# Fitting a minibinder to a STAS/SEC14 domain-containing protein

A lone tryptophan stood out in this binding site, set in a helical stretch of mostly alanine, leucine and valine, with charged residues nearby. The target was a STAS/SEC14 domain-containing protein from a Myxococcales bacterium, and the starting design was a helical minibinder of 74 residues.

Target sequence: MQDRFDTDTSQYPFVLVTIPSQRVPDEEVLRFIEGQRQMLARRSKHLMLCDARNGHAMPATQRKLFGDWLKESQASSGRYTAGMAIVVDNALIRGALTAVLWLVEPACPTKAVGTVEEGFAYLTECGERAGMSGVRELLDAARRVRRSA

Starting binder: MEYETFLEKLDLVKKALKEIKAGSKEERLKLLEEIFDFIFELVDYSPFSPEEKKKLKKIVEKYKKEEKEEIESQ

Backbone model:
Amino acid sequence: MQDRFDTDTSQYPFVLVTIPSQRVPDEEVLRFIEGQRQMLARRSKHLMLCDARNGHAMPATQRKLFGDWLKESQASSGRYTAGMAIVVDNALIRGALTAVLWLVEPACPTKAVGTVEEGFAYLTECGERAGMSGVRELLDAARRVRRSA
Amino acid sequence: MEYETFLEKLDLVKKALKEIKAGSKEERLKLLEEIFDFIFELVDYSPFSPEEKKKLKKIVEKYKKEEKEEIESQ
């Protein structure tokens, strides 16, 4: 059970975010957002895998907090997040998210994918397009850690 | 994003949602409510004029109603 947002930067510039499987208090959303703000303040390119396979729908108040954050972070995310893959294994939810991303127009390259491996493949493309060095080695190491964990 | 581009993407979203075949009727109706709540929020946060937002909200409400009726008829 995932009862909070988790941001794992142990393999930075690869970042793993895990979405909680249950509703969380607004304070947890704010702590997560502050962590994202601090990560963007590094002013360094990174790749983000967002594991939402067990995610729970957020209430409207929390969607507003993320909306405000997206607006605040638009310039820095566009500059430093080379790619974001959102892993959603439910085909219904993934299809809906893919369509909605057309409207959102995220500041960084973003894709909804069905598996973790599809996420790593997308992030490899993103990192290489952004000119990051050692992307394949970075993500191969991240794959090994996830399989061992 | 320009108003006309937003309209074109909104129409594409409606068509894409219509093509989703996965899930039970109940799951699809619940997701429909959540997606359209989010789309209304996107309009509210947009830089469009109050008159443009009013027009967009009417279109979004129409699309939601049409998709809901289609799901319920299946």

All structures and binding effects here were computed rather than measured, and may be mistaken.

At the start, the binder's first two helices and their connecting loop lay along the target from Ala91 to Glu105, a stretch that included the tryptophan, Trp102. A script chose substitutions in the binder, making each mutant from the best design so far, called the parent sequence.

## L31Q

In terms of predicted binding, L31Q was a large step backward from the parent sequence. Leu31, in the binder's second helix, had rested against target Leu92 and Ala96, and with glutamine there, no reliable binding arrangement emerged. A polar amide probably suited this greasy patch poorly.

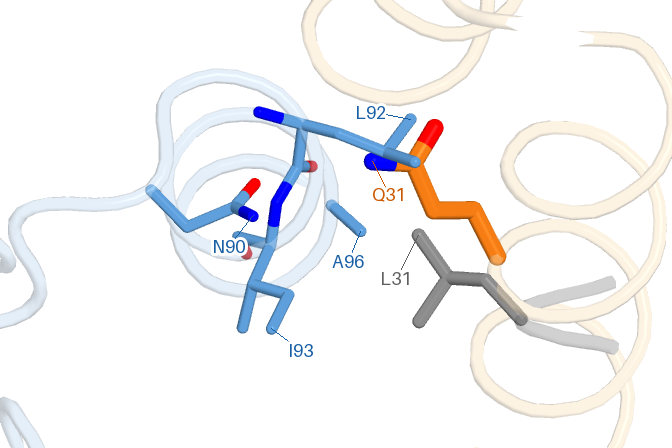
L31Q laid onto the parent's pose, with the old side chain gray, the new one orange, and target Asn90, Leu92, Ile93 and Ala96 blue. Throughout, dashed lines are the polar contacts of just the one model drawn; the text follows the consensus of the predictions, so the two can differ.

## I20L and L42Y

Predicted affinity following I20L and L42Y turned out higher, and both were carried forward. In the binder's loop, Leu20 kept isoleucine's contacts with target Leu92, Gly95 and Ala96. In the second helix, Tyr42 still leaned on target Val104 and added a hydrogen bond to its backbone, which a leucine side chain cannot make.

Elsewhere, binder Lys9 gained a hydrogen bond to the backbone of target Trp102, while binder Leu12 slipped away from that residue. The new bonds may have helped, but neither substitution was tested alone.

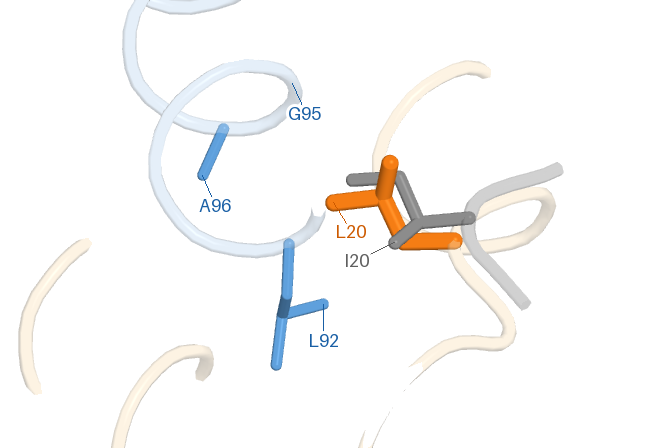
I20L beside target Leu92, Gly95 and Ala96.

## F6W and E41D

Next came F6W with E41D, and the mutant was modelled as a far looser binder than the parent sequence. Phe6, in the binder's first helix, had touched target Leu103, while Glu41, in the second, formed a salt bridge with target Arg63. The mutant could not be placed with confidence. The bulkier ring, the shorter acid or both could have been responsible.

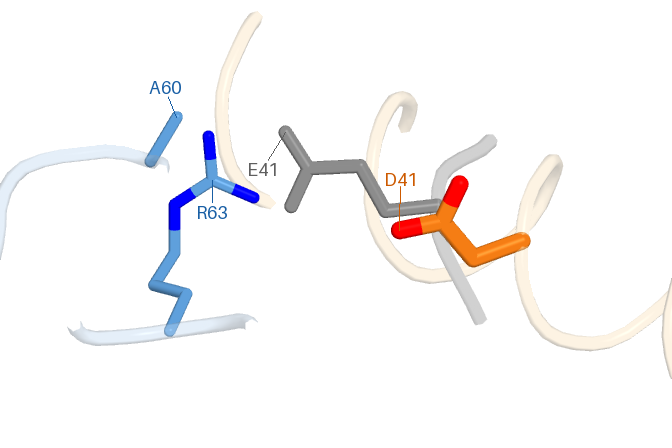
E41D with target Ala60 and Arg63.

## K9N and E41Q

Set against the parent sequence, the K9N and E41Q mutant was predicted to bind much more weakly, and its position on the target was uncertain. Binder Lys9 had paired with target Glu105 and bonded to the Trp102 backbone, and binder Glu41 had paired with target Arg63. Neutral amides can form neither salt bridge, a plausible cause of the loss.

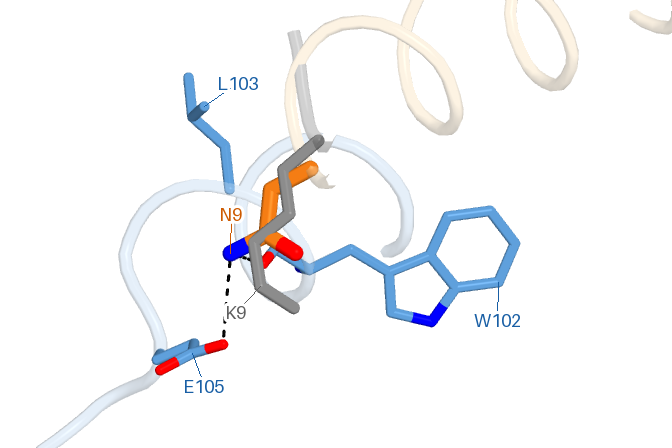
K9N with target Trp102, Leu103 and Glu105.

## L7K

For computed binding, L7K was a step backward. Neither leucine nor lysine at this first-helix position made steady contact with the target, and binder Tyr45 even gained a contact with target Lys64. The interface did not explain the decline.

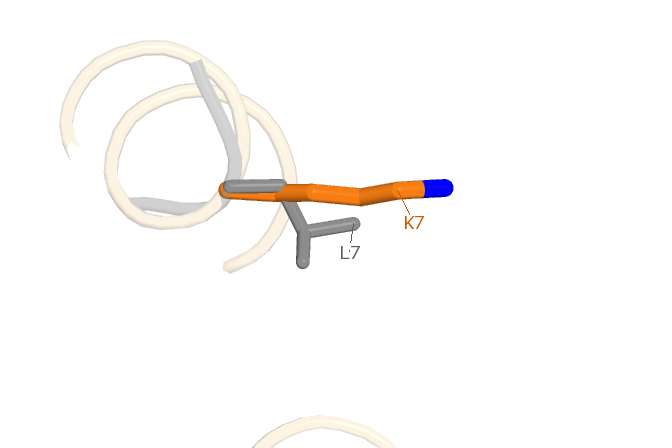
L7K, with no target residue near enough to draw.

## K9E and L20M

Expected affinity after K9E and L20M fell sharply, and no dependable complex was found. Glutamate put a negative charge where binder Lys9 had paired with target Glu105, so repulsion was a likely contributor. Flexible methionine may also have fitted less well than binder Leu20 against target Leu92, Gly95 and Ala96.

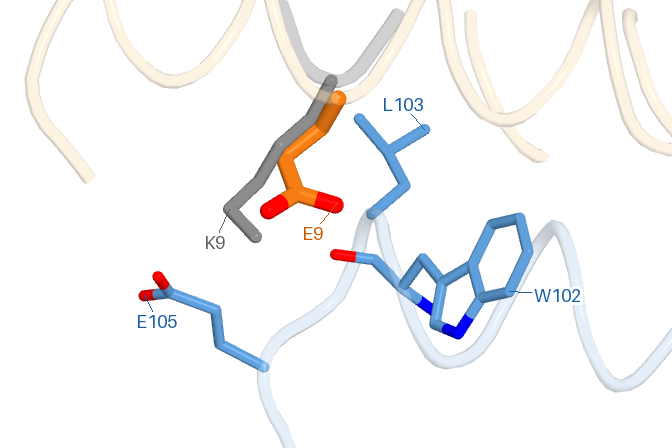
K9E near target Trp102, Leu103 and Glu105.

## V13K and E41R

V13K and E41R were evaluated together, giving a much looser predicted binder with no trustworthy placement. Val13, in the binder's first helix, had sat against target Ala99, a nonpolar setting where lysine's charge would be costly to bury. Arginine at binder position 41 replaced the partner of target Arg63 with a like charge. Either change might have been enough.

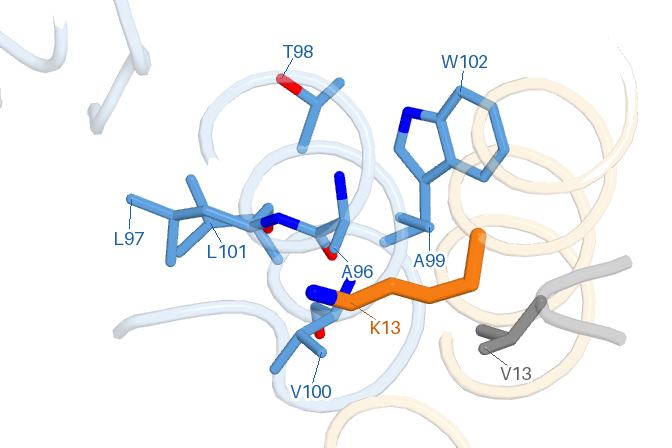
V13K laid onto the parent's pose, with target residues Ala96 through Trp102.

## A22I and E34D

Compared with the parent sequence, the A22I and E34D mutant bound more tightly in the prediction, and it became the new parent. Ala22, in the binder's loop, had only grazed target Leu92, whereas isoleucine settled against both Ala91 and Leu92. Binder position 34, in the second helix, brushed target Ala57 with either acid. The added hydrophobic contact was the likelier explanation, though the two effects were not separated.

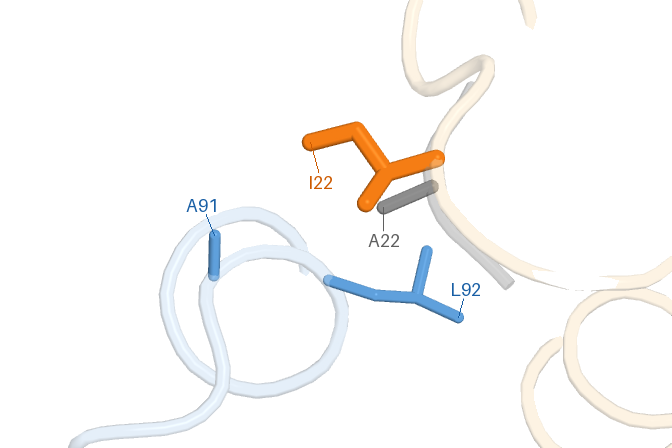
A22I beside target Ala91 and Leu92.

## V13L and R28K

In terms of modelled binding, V13L with R28K was a major setback. Binder Leu13 reached beyond target Ala99 to Val100 and Leu103, but Lys28, in the binder's second helix, kept little of arginine's contact with target Leu92. Binder Leu17 also lost target Ala96, and binder Tyr45 lost its hydrogen bond to target Asp68. Extra bulk at position 13 may have disturbed the wider fit, or the lost arginine may have mattered.

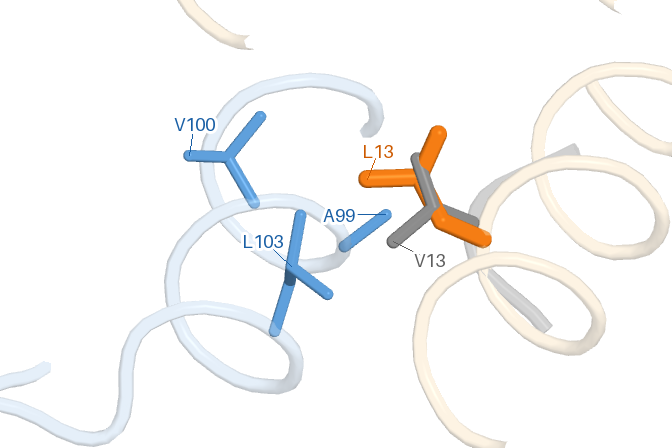
V13L with target Ala99, Val100 and Leu103.

## V13M and F38T

Computed affinity following V13M and F38T came out far lower, with no convincing docked structure. Methionine lengthened the binder side chain facing target Ala99, while threonine removed the second-helix ring that had covered target Val100 and Val104. Crowding at one spot and a gap at the other were both plausible.

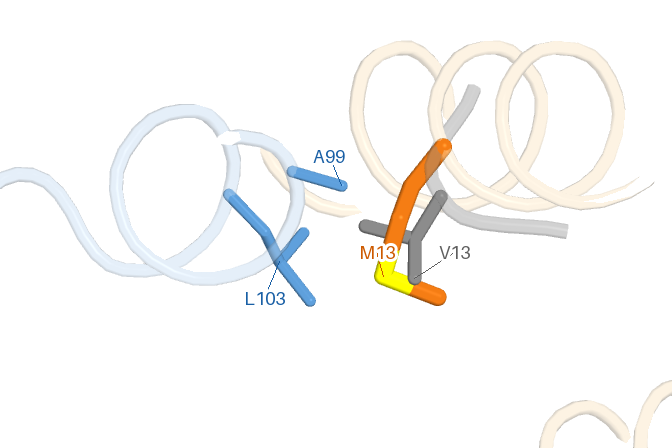
V13M near target Ala99 and Leu103.

## G23S and L31V

With G23S and L31V under evaluation, the result was a far looser predicted binder whose placement was unreliable. Binder Leu31 had contacted target Leu92, Ile93 and Ala96, and valine offered less reach. Gly23, in the binder's loop, had no steady target contact, but glycine allows backbone turns that serine disfavors. This pair alone could not show which change mattered.

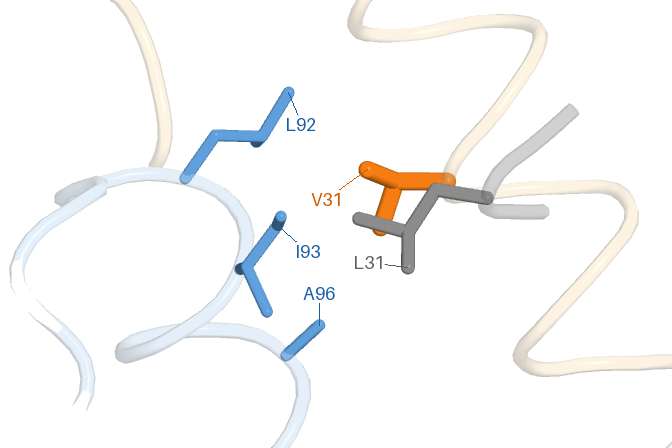
L31V with target Leu92, Ile93 and Ala96.

## K58E

Side by side, the K58E mutant and the parent sequence were predicted to bind about equally, so the parent stayed. This position in the binder's third helix made no lasting target contact with either charge, which probably explained the indifference.

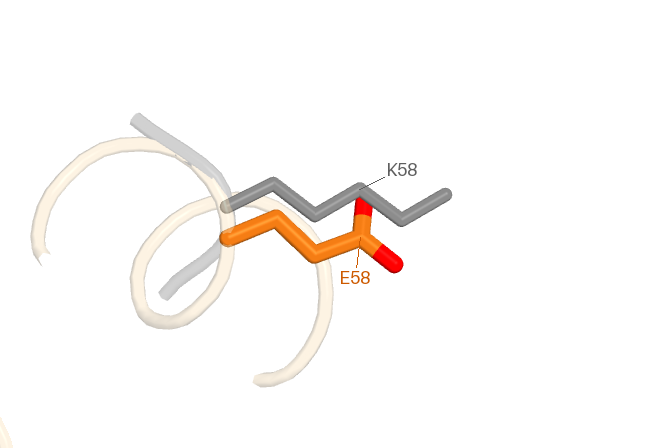
K58E, with no target residue close enough to show.

## L12I

For predicted binding, L12I was an improvement, and it was kept. Leu12, in the binder's first helix, had only skimmed target Trp102, while isoleucine nestled against it. Binder Val13 also reached Trp102, and binder Leu10 met target Leu103. In exchange, target Val104 lost its contact with binder Phe38 and its backbone hydrogen bond with binder Tyr42. Better coverage of the broad tryptophan ring apparently outweighed those losses.

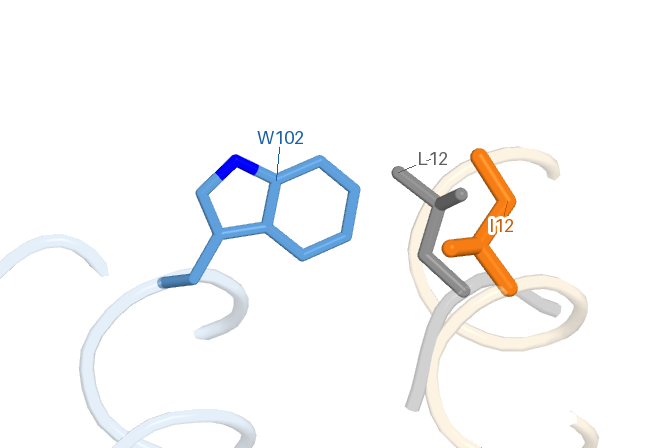
L12I beside target Trp102.

## L20I and S73N

Modelled affinity after L20I and S73N was much lower. Back in the binder's loop, Ile20 held target Leu92 but lost Gly95 and Ala96, and binder Ile22 came away from target Ala91 and Leu92. Position 73, in the binder's third helix, had no steady target contact before or after. That pointed tentatively to isoleucine, whose branch near the backbone may have reshaped the loop.

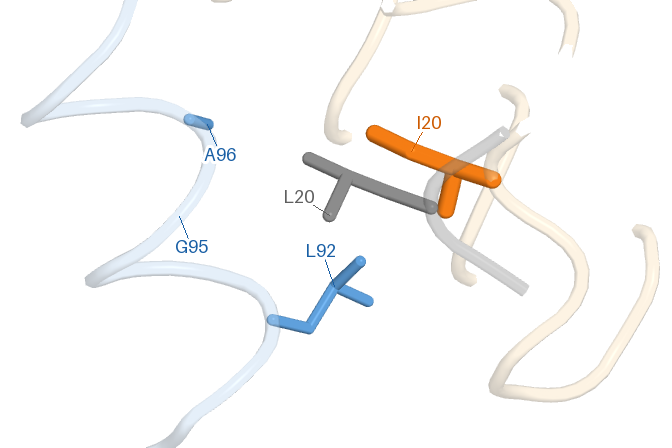
L20I with target Leu92, Gly95 and Ala96.

## L31I and Y42H

The next mutant carried L31I and Y42H, and it was computed to be a much looser binder. Binder Ile31 only brushed target Leu92 and Ile93, where leucine had fitted closely. Binder His42 left tyrosine's partner, target Val104, to touch Gly67 and hydrogen-bond to the Arg63 backbone. The whole binder shifted, and target Trp102 lost its bond to binder Lys9 and its contact with Val13. The new hydrogen bond seemed poor compensation.

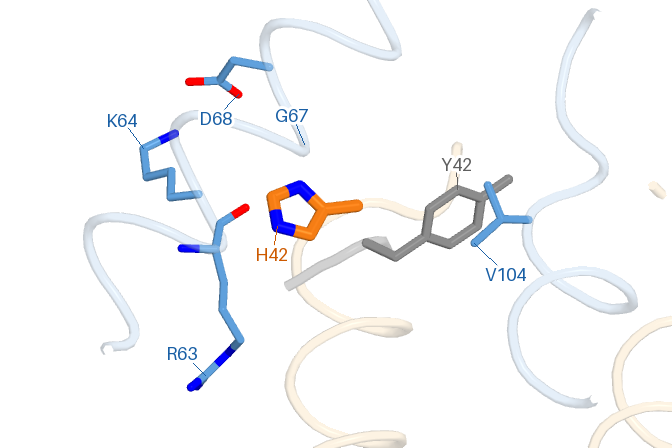
Y42H among target Arg63, Lys64, Gly67, Asp68 and Val104.

## K9R and E41D

Relative to the parent sequence, the K9R and E41D mutant was expected to bind far more weakly. Yet binder Arg9 kept the salt bridge to target Glu105 and the bond to the Trp102 backbone, losing only the Leu103 contact, and binder Asp41 still paired with target Arg63. The contacts did not account for so large a drop, but preserving the charges was not enough.

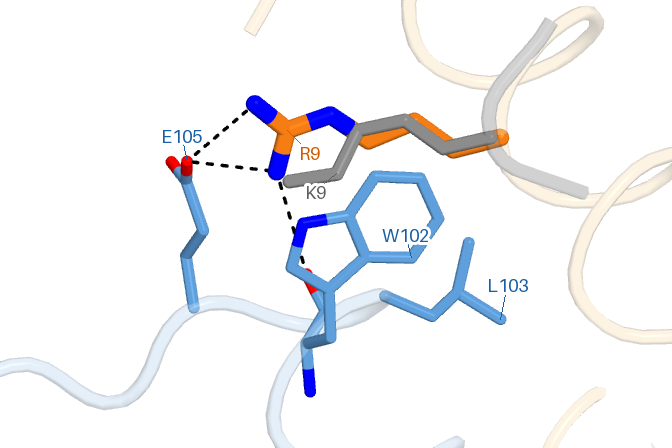
K9R with target Trp102, Leu103 and Glu105.

## L31V and F36Y

In terms of predicted binding, L31V with F36Y was a step forward, and both joined the parent sequence. Binder Val31 kept target Leu92 while giving up Ile93 and Ala96, and binder Ile39 gained target Val100. Position 36, also in the binder's second helix, had no steady target contact with either ring, so the contacts explained little of the gain. Since L31V had fared badly alongside G23S, either serine had caused that loss or valine depended on its companion substitution.

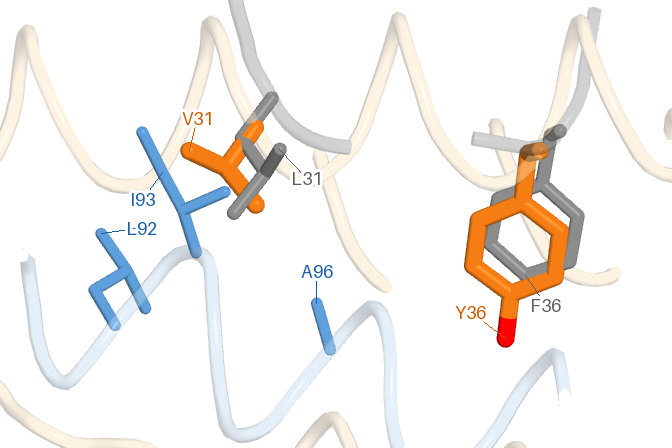
L31V and F36Y, with target Leu92, Ile93 and Ala96.

## E27Y

Predicted affinity following E27Y was essentially unchanged, and the substitution was not kept. Glu27, in the binder's second helix, had hardly reached target Leu92. Tyrosine lay against both Leu92 and target Asn90 and hydrogen-bonded to the latter, but these added contacts brought no evident benefit.

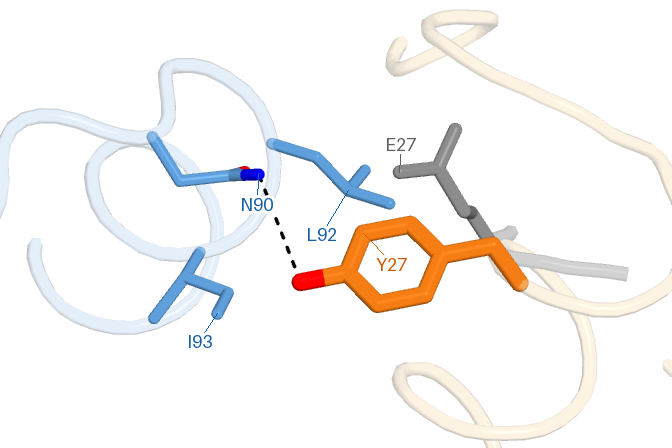
E27Y near target Asn90, Leu92 and Ile93.

## The final design

The best design combined L12I, I20L, A22I, L31V, E34D, F36Y and L42Y. It was predicted to bind far better than the start, with a confidently modelled interface.

Final binder: MEYETFLEKLDIVKKALKELKIGSKEERLKVLEDIYDFIFEYVDYSPFSPEEKKKLKKIVEKYKKEEKEEIESQ

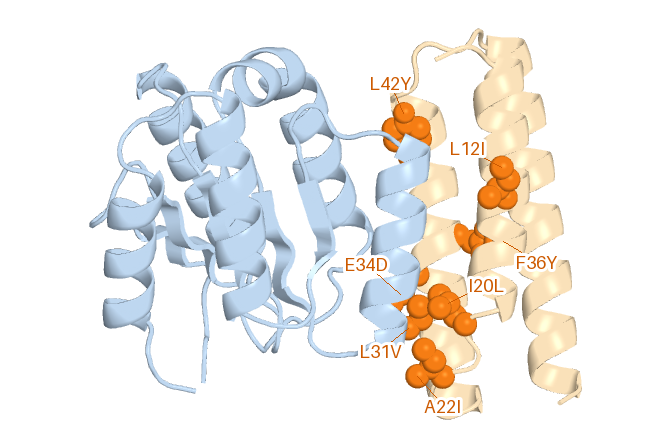
The final complex, with the target pale blue, the binder pale orange and side chains that differ from the start as orange spheres.

## What this target wanted

The predictions favored a closely fitted hydrophobic surface along the target helix from Ala91 to Val104. Around target Ala99, Trp102 and Leu103, the binder supplied Phe6, Leu10, Ile12 and a compact Val13, with Ile12 the only gain isolated in a single substitution. Binder Leu20 and Ile22 covered the target's Leu92 end, supported by Arg28 and a nonpolar residue at position 31. Binder Ile35, Phe38 and Ile39 gathered around target Val100, and binder Tyr42 met target Val104.

Polar contacts bordered this core. The favored designs paired binder Lys9 with target Glu105 and binder Glu41 with target Arg63, and in the final complex binder Tyr45 hydrogen-bonded to target Asp68 and the Lys64 backbone.

Every mutant that altered binder Lys9, Val13 or Glu41 was predicted to be far worse, even with conservative replacements, although each carried a second substitution. The predictions also argued against glutamine at binder position 31 and lysine at 7 and, less directly, against isoleucine at 20, threonine at 38 and histidine at 42. Overall, they favored keeping the original charge pairs and refining the shape of the nonpolar side chains between them.